The target is a carrier domain-containing protein from Hungatella hathewayi: MRVKEIKEGEVVMIVDELIRNNEKAALLLSEIKNLPREQLTVENLLPLLRQVVQLKLMTTDDTVTDLKKLIIQSIRLQDIRMQNLSKELIQQQLQKQDCHRTSLIAHKKVLLVLFLEQELGVTLSDDEAVDAWTIEELAKVLVLHLKGEGIHGH

The starting design is an 87-residue minibinder: MILDGFSPEEKSQILLNLYFGQAEKYVDNFEDMTEEELEKDLDFMVKNFGDYFIVSNGTDDEEKKEERKKRLKRRLKYFYKKEKKKQ

Structure prediction before any mutation:
């Protein structure tokens, strides 16, 4: 019982942090969406987008712009936080399904881009969404779409 | 859902572990996946965890949630097919 009680408190704290981080990230993206057109530049988006990525990935590393490295850092940091949670019950459920072989990196990457598209009201092409692996590359593509100059501009 | 037999706390624990744990184990497994295995895995992830990762300010209706789930599945399929071509 005491181990379950400790795990309950930690899970609640992590879930609450995720919710707060999503709310903060959405506010930052609303700020980007509301920039005057002449201020929609990669230079102006980068500091806001970096904060969004840090919030969504629950990382504080501000020296890395490579999204794959940031996602791996995020996964490893949160795995340490979850060491006190029971993994036996979770693994029993996963073993009932033959389908848990897809990369968590891919899931987090695709979810990050979908969140950006949702909050900014833009739709990137599949190539743009998959090929952007730095925060600057994301900013370049997002600026084009926010100005109506993206692939769907016709 | 596979998680229906669990309390709300256990569901949160499982989702956090799937989202944040075991990443290195899964990174190398997609190379061996057939298209059928990929489809099954994506359907499982979208069905069981799609709502968890689409946390919003609570303004979305069910139609918007389903559209995001369809885009999630499509983008993941695109991602994996592109990654396999790099090999």
């Amino acid at each position: 019982m005491r181990v379950k009680e400790i795990k309950e408190g930690e899970v609640v704290m992590i879930v609450d942090e995720l919710i707060r981080n999503n709310e903060k990230a959405a506010l930052l993206l609303s700020e980007i969406k509301n920039l005057p057109r002449e201020q929609l530049t990669v230079e102006n988006l980068l500091p806001l987008l970096r904060q969004v990525v840090q919030l969504k990935l629950m990382t504080t590393d501000d020296t890395v712009t490579d999204l794959k490295k940031l996602i791996i850092q995020s996964i490893r940091l949160q795995d340490i936080r979850m060491q006190n949670l029971s993994k036996e019950l979770i693994q029993q459920q996963l073993q009932k399904q033959d389908c848990h072989r897809t990369s968590l990196i891919a899931h987090k990457k695709v979810l990050l881009v979908l969140f950006l598209e949702q909050e900014l009201g833009v739709t990137l092409s599949d190539d743009e969404a998959v090929d952007a692996w730095t925060i600057e590359e994301l900013a370049k593509v997002l600026v084009l779409h926010l100005k109506g100059e993206g692939i769907h501009g016709h | 859902m596979i998680l229906d037999g669990f309390s709300p706390e256990e569901k949160s624990q499982i989702l956090l572990n799937l989202y944040f744990g075991q990443a290195e184990k899964y990174v190398d497994n997609f190379e061996d996946m057939t298209e059928e295995e990929l489809e099954k895995d994506l359907d499982f992830m979208v069905k069981n965890f799609g709502d968890y990762f689409i946390v919003s300010n609570g303004t979305d209706d069910e139609e918007k949630k389903e559209e995001r789930k369809k885009r999630l599945k499509r983008r993941l399929k695109y991602f994996y097919k592109k990654e396999k071509k790099k090999q």

The site is mostly helical. The target's Ala106, His107, Val110, Leu111 and Leu114 form a largely nonpolar strip, bordered by the acidic Glu117, Asp126, Asp127 and Asp131, and the binder's third helix lies along it. All structures and binding outcomes here are computed, with no experiment behind them. Each variant is built on the incumbent, the best design so far, and compared with it.

Swapping in arginine for Gly21, proline for Lys40 and phenylalanine for Leu76 is predicted to leave a weaker binder. On the third helix, Phe76 keeps leucine's contacts with the target's Ala106 and His107 but loses Val110. The ring may fit poorly, or proline may disturb the second helix, where the binder's Asp41 loses hydrogen bonds. The starting design stays.

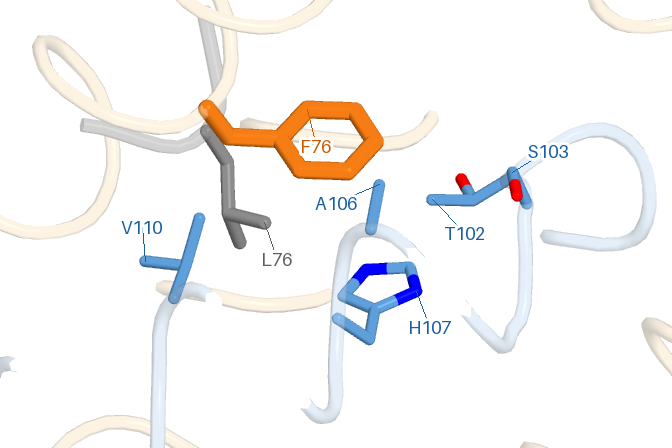
Phenylalanine in place of Leu76 near the target's Ala106, His107 and Val110, with the old side chain gray, the new one orange and target residues blue. Here and below, any dashes link polar atoms that lie close in one sampled model; a bond that most other predictions lack is treated as absent in the text.

Predicted binding, given aspartate in place of Phe44, rises. The second-helix phenylalanine rested against the target's Gln97 and Cys99, while aspartate makes no lasting contact. Removing the ring may let the binder settle differently, though the contacts do not explain the gain. This variant becomes the incumbent.

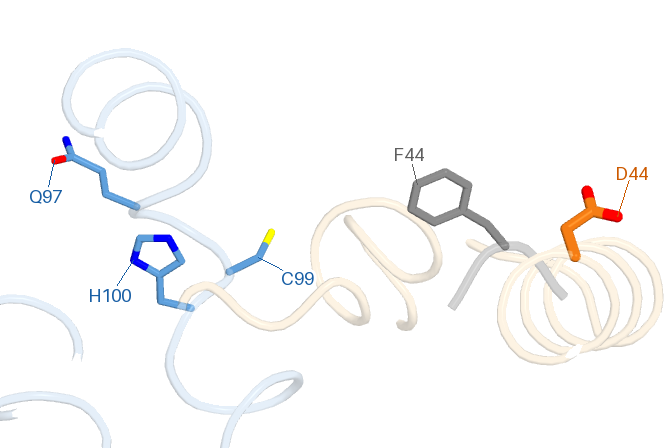
Aspartate in place of Phe44, with the target's Gln97, Cys99 and His100.

The thing to know about asparagine in place of Glu24, glutamate in place of Asp28 and methionine in place of Arg68 is that they leave the predicted interaction about the same. In its loop, Asn24 adds hydrogen bonds to the target's His100 and Ser103, while Met68 trades a hydrogen bond to the target's Gln118 for contact with Leu114. Gains and losses may cancel, and the incumbent stays.

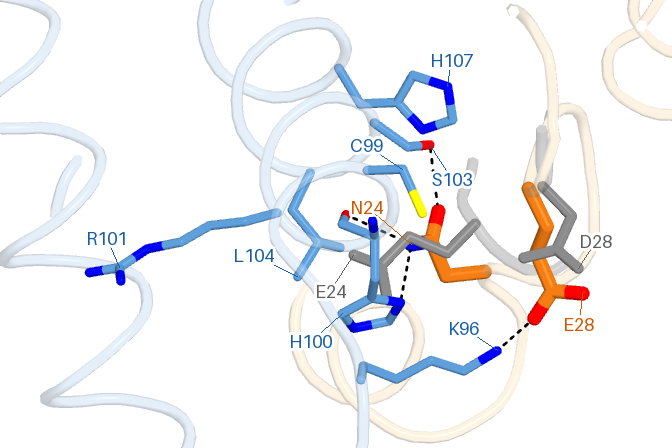
Asparagine in place of Glu24 and glutamate in place of Asp28, with target residues including Cys99, His100, Ser103 and Leu104.

What aspartate in place of Leu3, tyrosine in place of Leu72 and methionine in place of Leu76 produce is tighter predicted binding. Tyr72 keeps leucine's contacts with the target's Leu111 and Leu114, adds Val110 and hydrogen-bonds to His107. A ring with a polar tip plausibly suits a nonpolar strip containing a histidine. Met76 keeps the same partners, and Asp3 gives up the target's Val15. Credit cannot be divided, and all three carry forward.

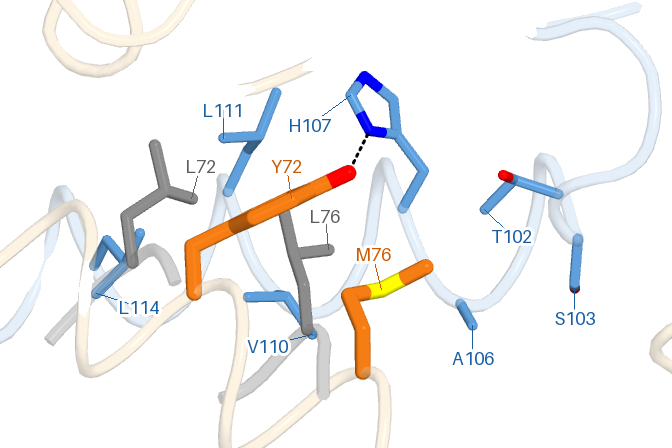
Tyrosine in place of Leu72 and methionine in place of Leu76, with the target's Ala106, His107, Val110, Leu111 and Leu114.

On this prediction, asparagine in place of Val27 and glutamate in place of Asp41 would make binding stronger. Both old residues only grazed the target. Now the backbone of Asn27 hydrogen-bonds to the target's Ser103, and Glu41 stands free. As the binder shifts, its Glu24 reaches the target's Leu89 and its Asp28 forms a salt bridge with the target's Lys96. This loop, spanning binder residues 24 to 28, seems better seated, and both substitutions are kept.

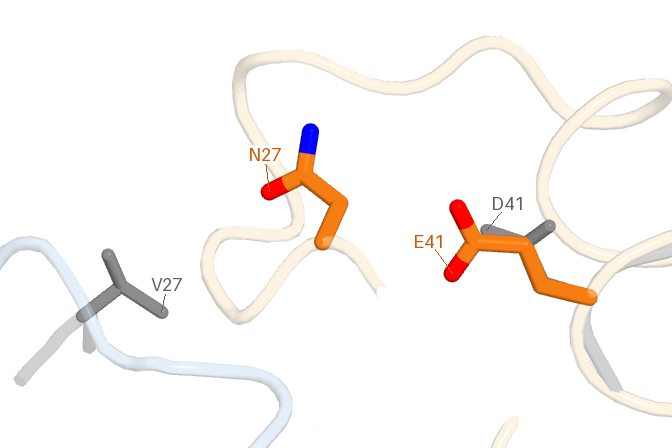
Asparagine in place of Val27 and glutamate in place of Asp41, with the old binder overlaid on the new pose and no target residue near enough to draw.

What is modeled next is leucine in place of Val55, and it appears to impair binding severely. This loop valine brushed the target's Ile19 and Asn22, whereas leucine brushes Gln118. The binder moves and the 24–28 loop loses its new contacts, suggesting that even a marginal position can affect the whole fit. The incumbent stays.

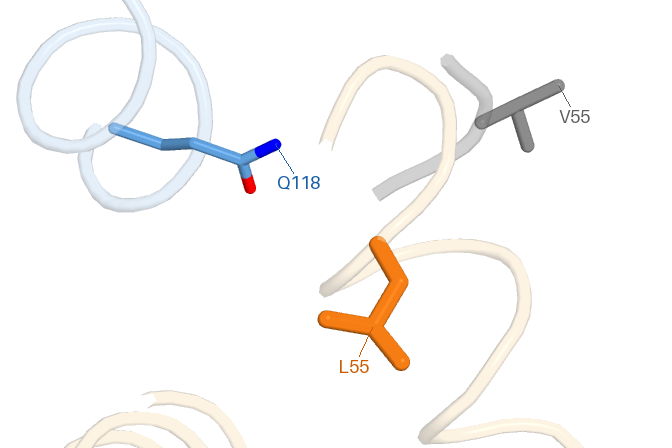
Leucine in place of Val55 beside the target's Gln118, with the old binder overlaid on the new pose.

Swapping in lysine for Ala23 and valine for Ser56 is expected to leave a weaker binder. Both are loop positions. Alanine made no regular contact, but lysine brings positive charge near the target's Arg101, a likely repulsion. Val56 meets the target's Asn22, while the binder's Asp28 loses its salt bridge to Lys96. Neither is kept.

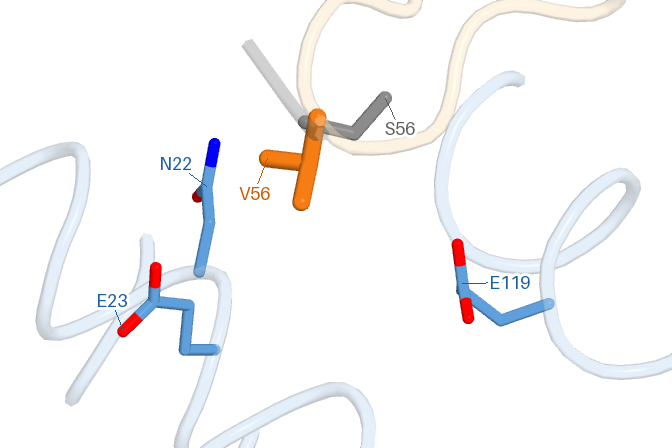
Valine in place of Ser56, with the target's Asn22, Glu23 and Glu119.

Computed binding, given tyrosine in place of Lys25 and phenylalanine in place of Asp44, drops. Both rings add contacts, Tyr25 with the target's Leu94 and Phe44 with its Gln97 and His100, yet the 24–28 loop loses others. This agrees with the earlier benefit of removing Phe44, although tyrosine may share the blame. The incumbent stays.

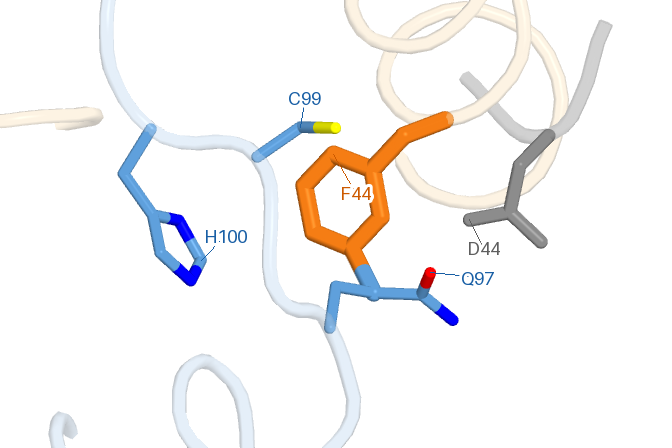
Phenylalanine in place of Asp44, with the target's Gln97, Cys99 and His100.

The thing to know about methionine in place of Phe6, aspartate in place of Glu24 and glutamate in place of Arg74 is that they greatly weaken the predicted interaction. No reliable binding arrangement emerges, so new contacts cannot be read. Arg74 formed a salt bridge with the target's Asp126, making its charge reversal the likeliest cause, though the shorter Asp24 might also miss the target's Leu89. None is kept.

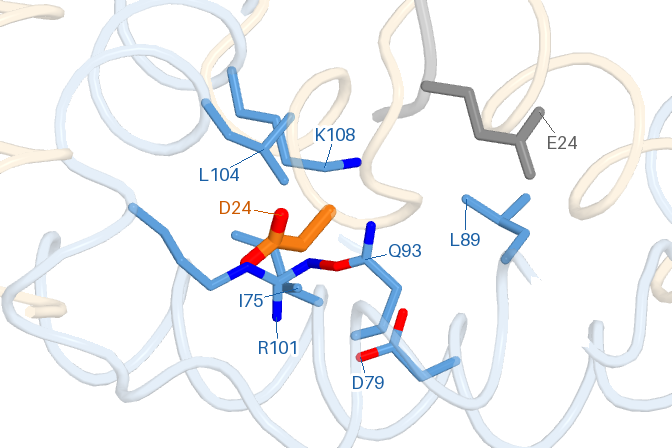
Aspartate in place of Glu24, overlaid on the earlier pose, with target residues including Leu89, Arg101 and Leu104.

What isoleucine in place of Met33 produces is weaker predicted binding. This loop methionine had no consistent partner, and isoleucine just skims the target's Thr102. The binder sits in a different pose, for reasons the contacts leave open, and the incumbent stays.

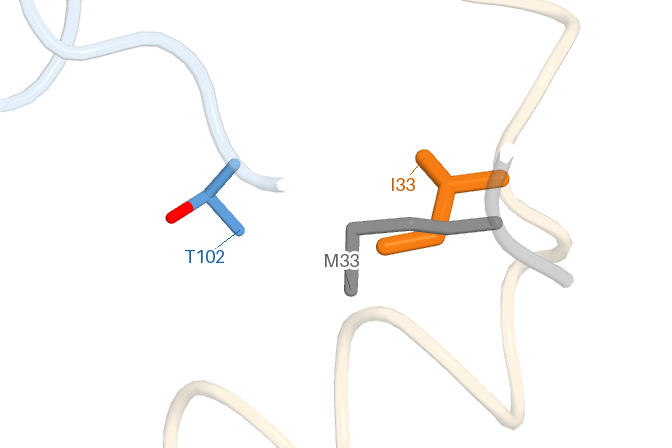
Isoleucine in place of Met33, with the target's Thr102.

On this prediction, leucine in place of Asn57 would make binding much weaker. Asparagine stood clear of the target, whereas leucine lies against the target's Phe115 and hydrogen-bonds through its backbone to Gln118. The binder shifts and loses contacts in the 24–28 loop, so a local gain may be costing more elsewhere. The incumbent stays.

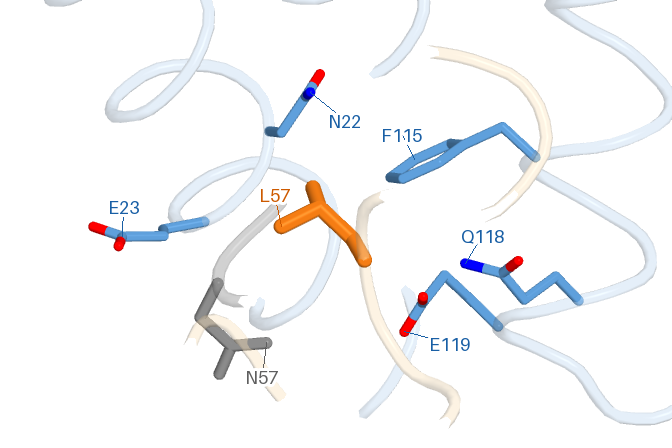
Leucine in place of Asn57 near the target's Phe115 and Gln118, with the old binder overlaid on the new pose.

Modeled together, serine in place of Met1, leucine in place of Gln13 and isoleucine in place of Met33 appear to impair binding. None of the old residues engaged the target regularly. Leu13, on the first helix, now meets the target's Leu18, but the salt bridge to the target's Lys96 goes. Ile33 was unfavorable alone and could account for the result. The incumbent stays.

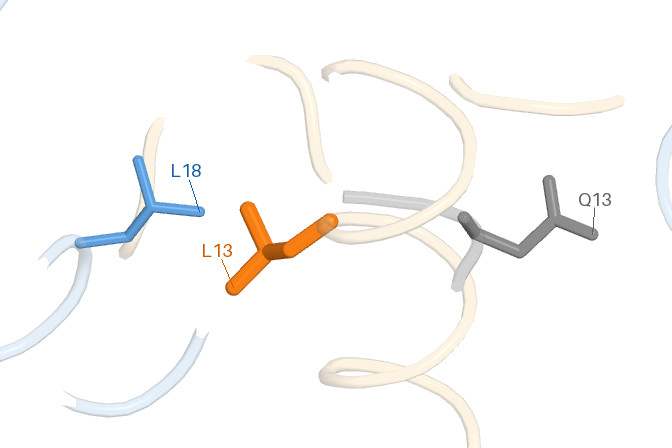
Leucine in place of Gln13 beside the target's Leu18, with the old binder overlaid on the new pose.

Swapping in lysine for Ala23 and leucine for Met76 is predicted to leave a far weaker binder. Lys23 again approaches the target's Arg101, and the binder's Asp28 loses its links to the target's Lys96 and Ser103. Leu76 touches the same target residues as methionine, so the contacts point toward repulsion, without excluding a poorer leucine fit. Neither is kept.

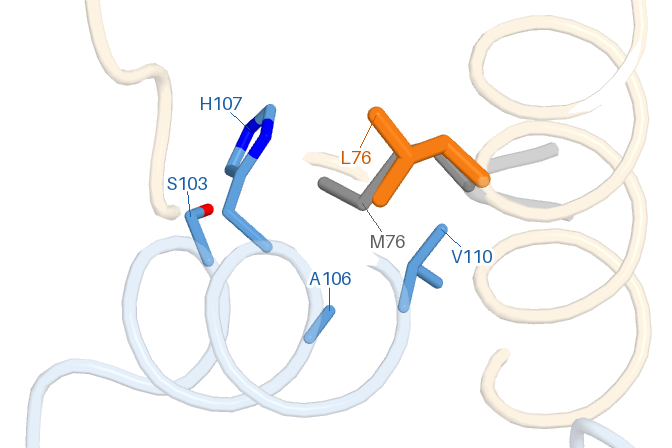
Leucine in place of Met76, with the target's Ser103, Ala106, His107 and Val110.

Predicted binding, given valine alone in place of Ser56, drops sharply. Serine grazed the target's Glu119, while valine presses against Asn22, and the 24–28 loop loses contacts. Valine is thus enough to do harm, and the milder loss when it accompanied Lys23 shows that effects need not add up. The incumbent stays.

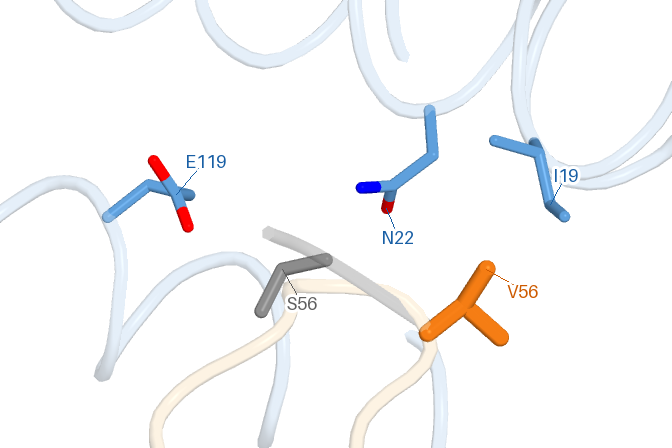
Valine in place of Ser56, with the target's Ile19, Asn22 and Glu119.

The thing to know about valine in place of both Ser56 and Tyr72, with tyrosine in place of Phe79, is that they greatly weaken the computed interaction. Val72 retains only the target's Val110, losing His107, Leu111 and Leu114. Tyr79 keeps the target's Ala106 and Trp133 but loses Lys109, Val110 and Val130. The thinner packing probably hurts, but Val56 alone already causes a large loss. None is kept.

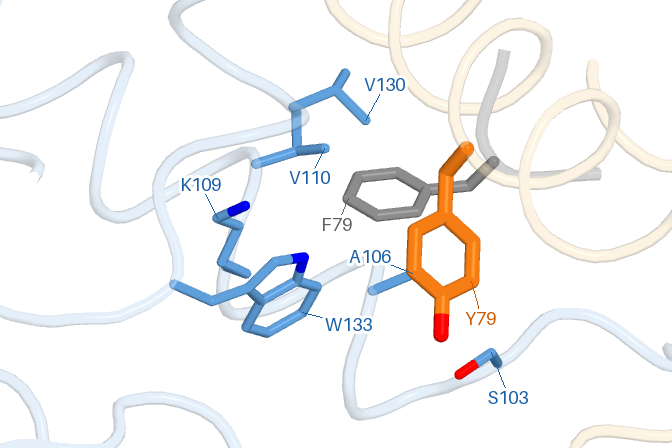
Tyrosine in place of Phe79, with target residues including Ala106, Val110, Val130 and Trp133.

What valine in place of Arg71 produces is much weaker predicted binding. From the third helix, arginine lay along the target's Leu114 and Thr123 and formed a salt bridge with Glu117. Valine keeps only Leu114, suggesting that both reach and positive charge matter. The incumbent stays.

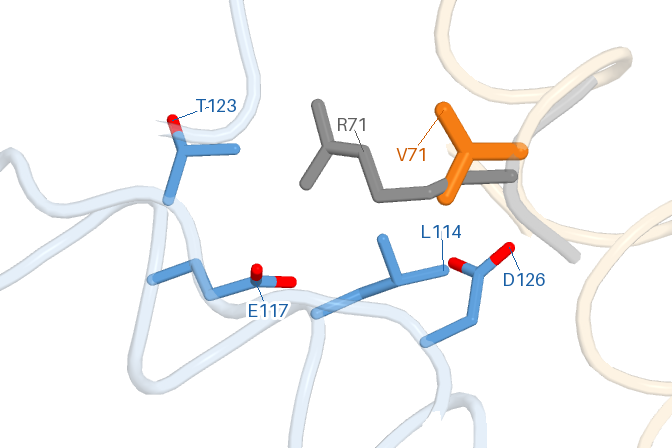
Valine in place of Arg71, with the target's Leu114, Glu117, Thr123 and Asp126.

On this prediction, glutamate in place of Arg71 would make binding far weaker. The complex cannot be modeled with confidence. An acid would face the target's Glu117, presumably turning attraction into repulsion. The incumbent stays.

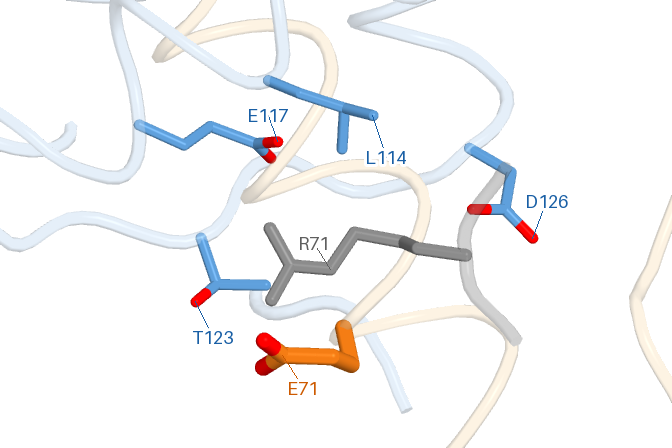
Glutamate in place of Arg71, overlaid on the earlier pose, with the target's Leu114, Glu117, Thr123 and Asp126.

What is modeled here is methionine in place of Ser56, and it appears to leave binding roughly unaffected. Where serine grazed the target's Glu119, methionine contacts Leu18 and Asn22, with a backbone hydrogen bond to the latter. The 24–28 loop again loses contacts, so that loss alone cannot decide an outcome. Flexible methionine may compensate in a way that short, branched valine cannot. The incumbent stays.

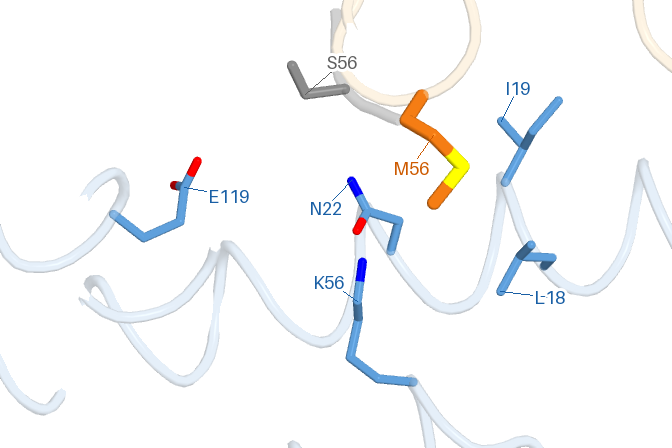
Methionine in place of Ser56, with target residues including Leu18, Asn22 and Glu119.

The best design overall carries Asp3, Asn27, Glu41, Asp44, Tyr72 and Met76. Its interface is confidently modeled, and it is predicted to bind far better than the starting design: MIDDGFSPEEKSQILLNLYFGQAEKYNDNFEDMTEEELEKELDDMVKNFGDYFIVSNGTDDEEKKEERKKRYKRRMKYFYKKEKKKQ

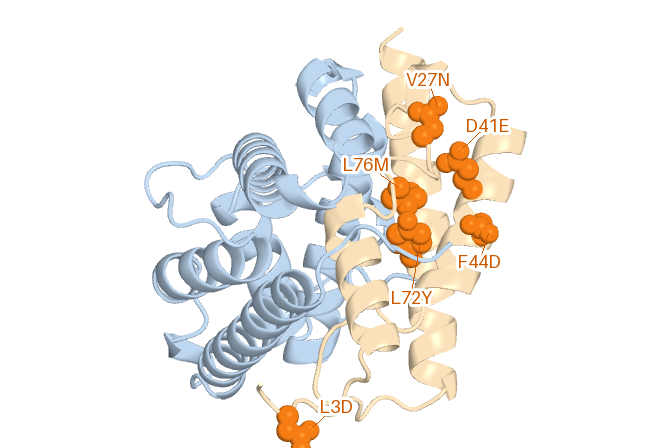
The final complex, with the target pale blue, the binder pale orange and the side chains that differ from the start as orange spheres.

For this target, the predictions favor a helix that covers the nonpolar strip and offers positive charge to its acidic border. The binder's Tyr72, Met76 and Phe79 supply large, mostly nonpolar side chains, with tyrosine also hydrogen-bonding to the target's His107, although none was tested alone. The binder's Arg71, Arg74, Arg75 and Lys82 pair with the target's Glu117, Asp126 and Asp131, and the evidence is most direct for Arg71. The binder's Phe53 and Ile54 extend the nonpolar cover, while its polar Asn27, Asp28 and Asn29 engage the target around Lys96, Arg101 and Ser103.

The predictions argue against removing or reversing the helix's positive charges, against lysine at binder position 23 near the target's Arg101, and against phenylalanine at 44 or isoleucine at 33. They also disfavor leucine at binder positions 55 and 57 and valine at 56, where a new local contact is no guarantee of a better overall fit.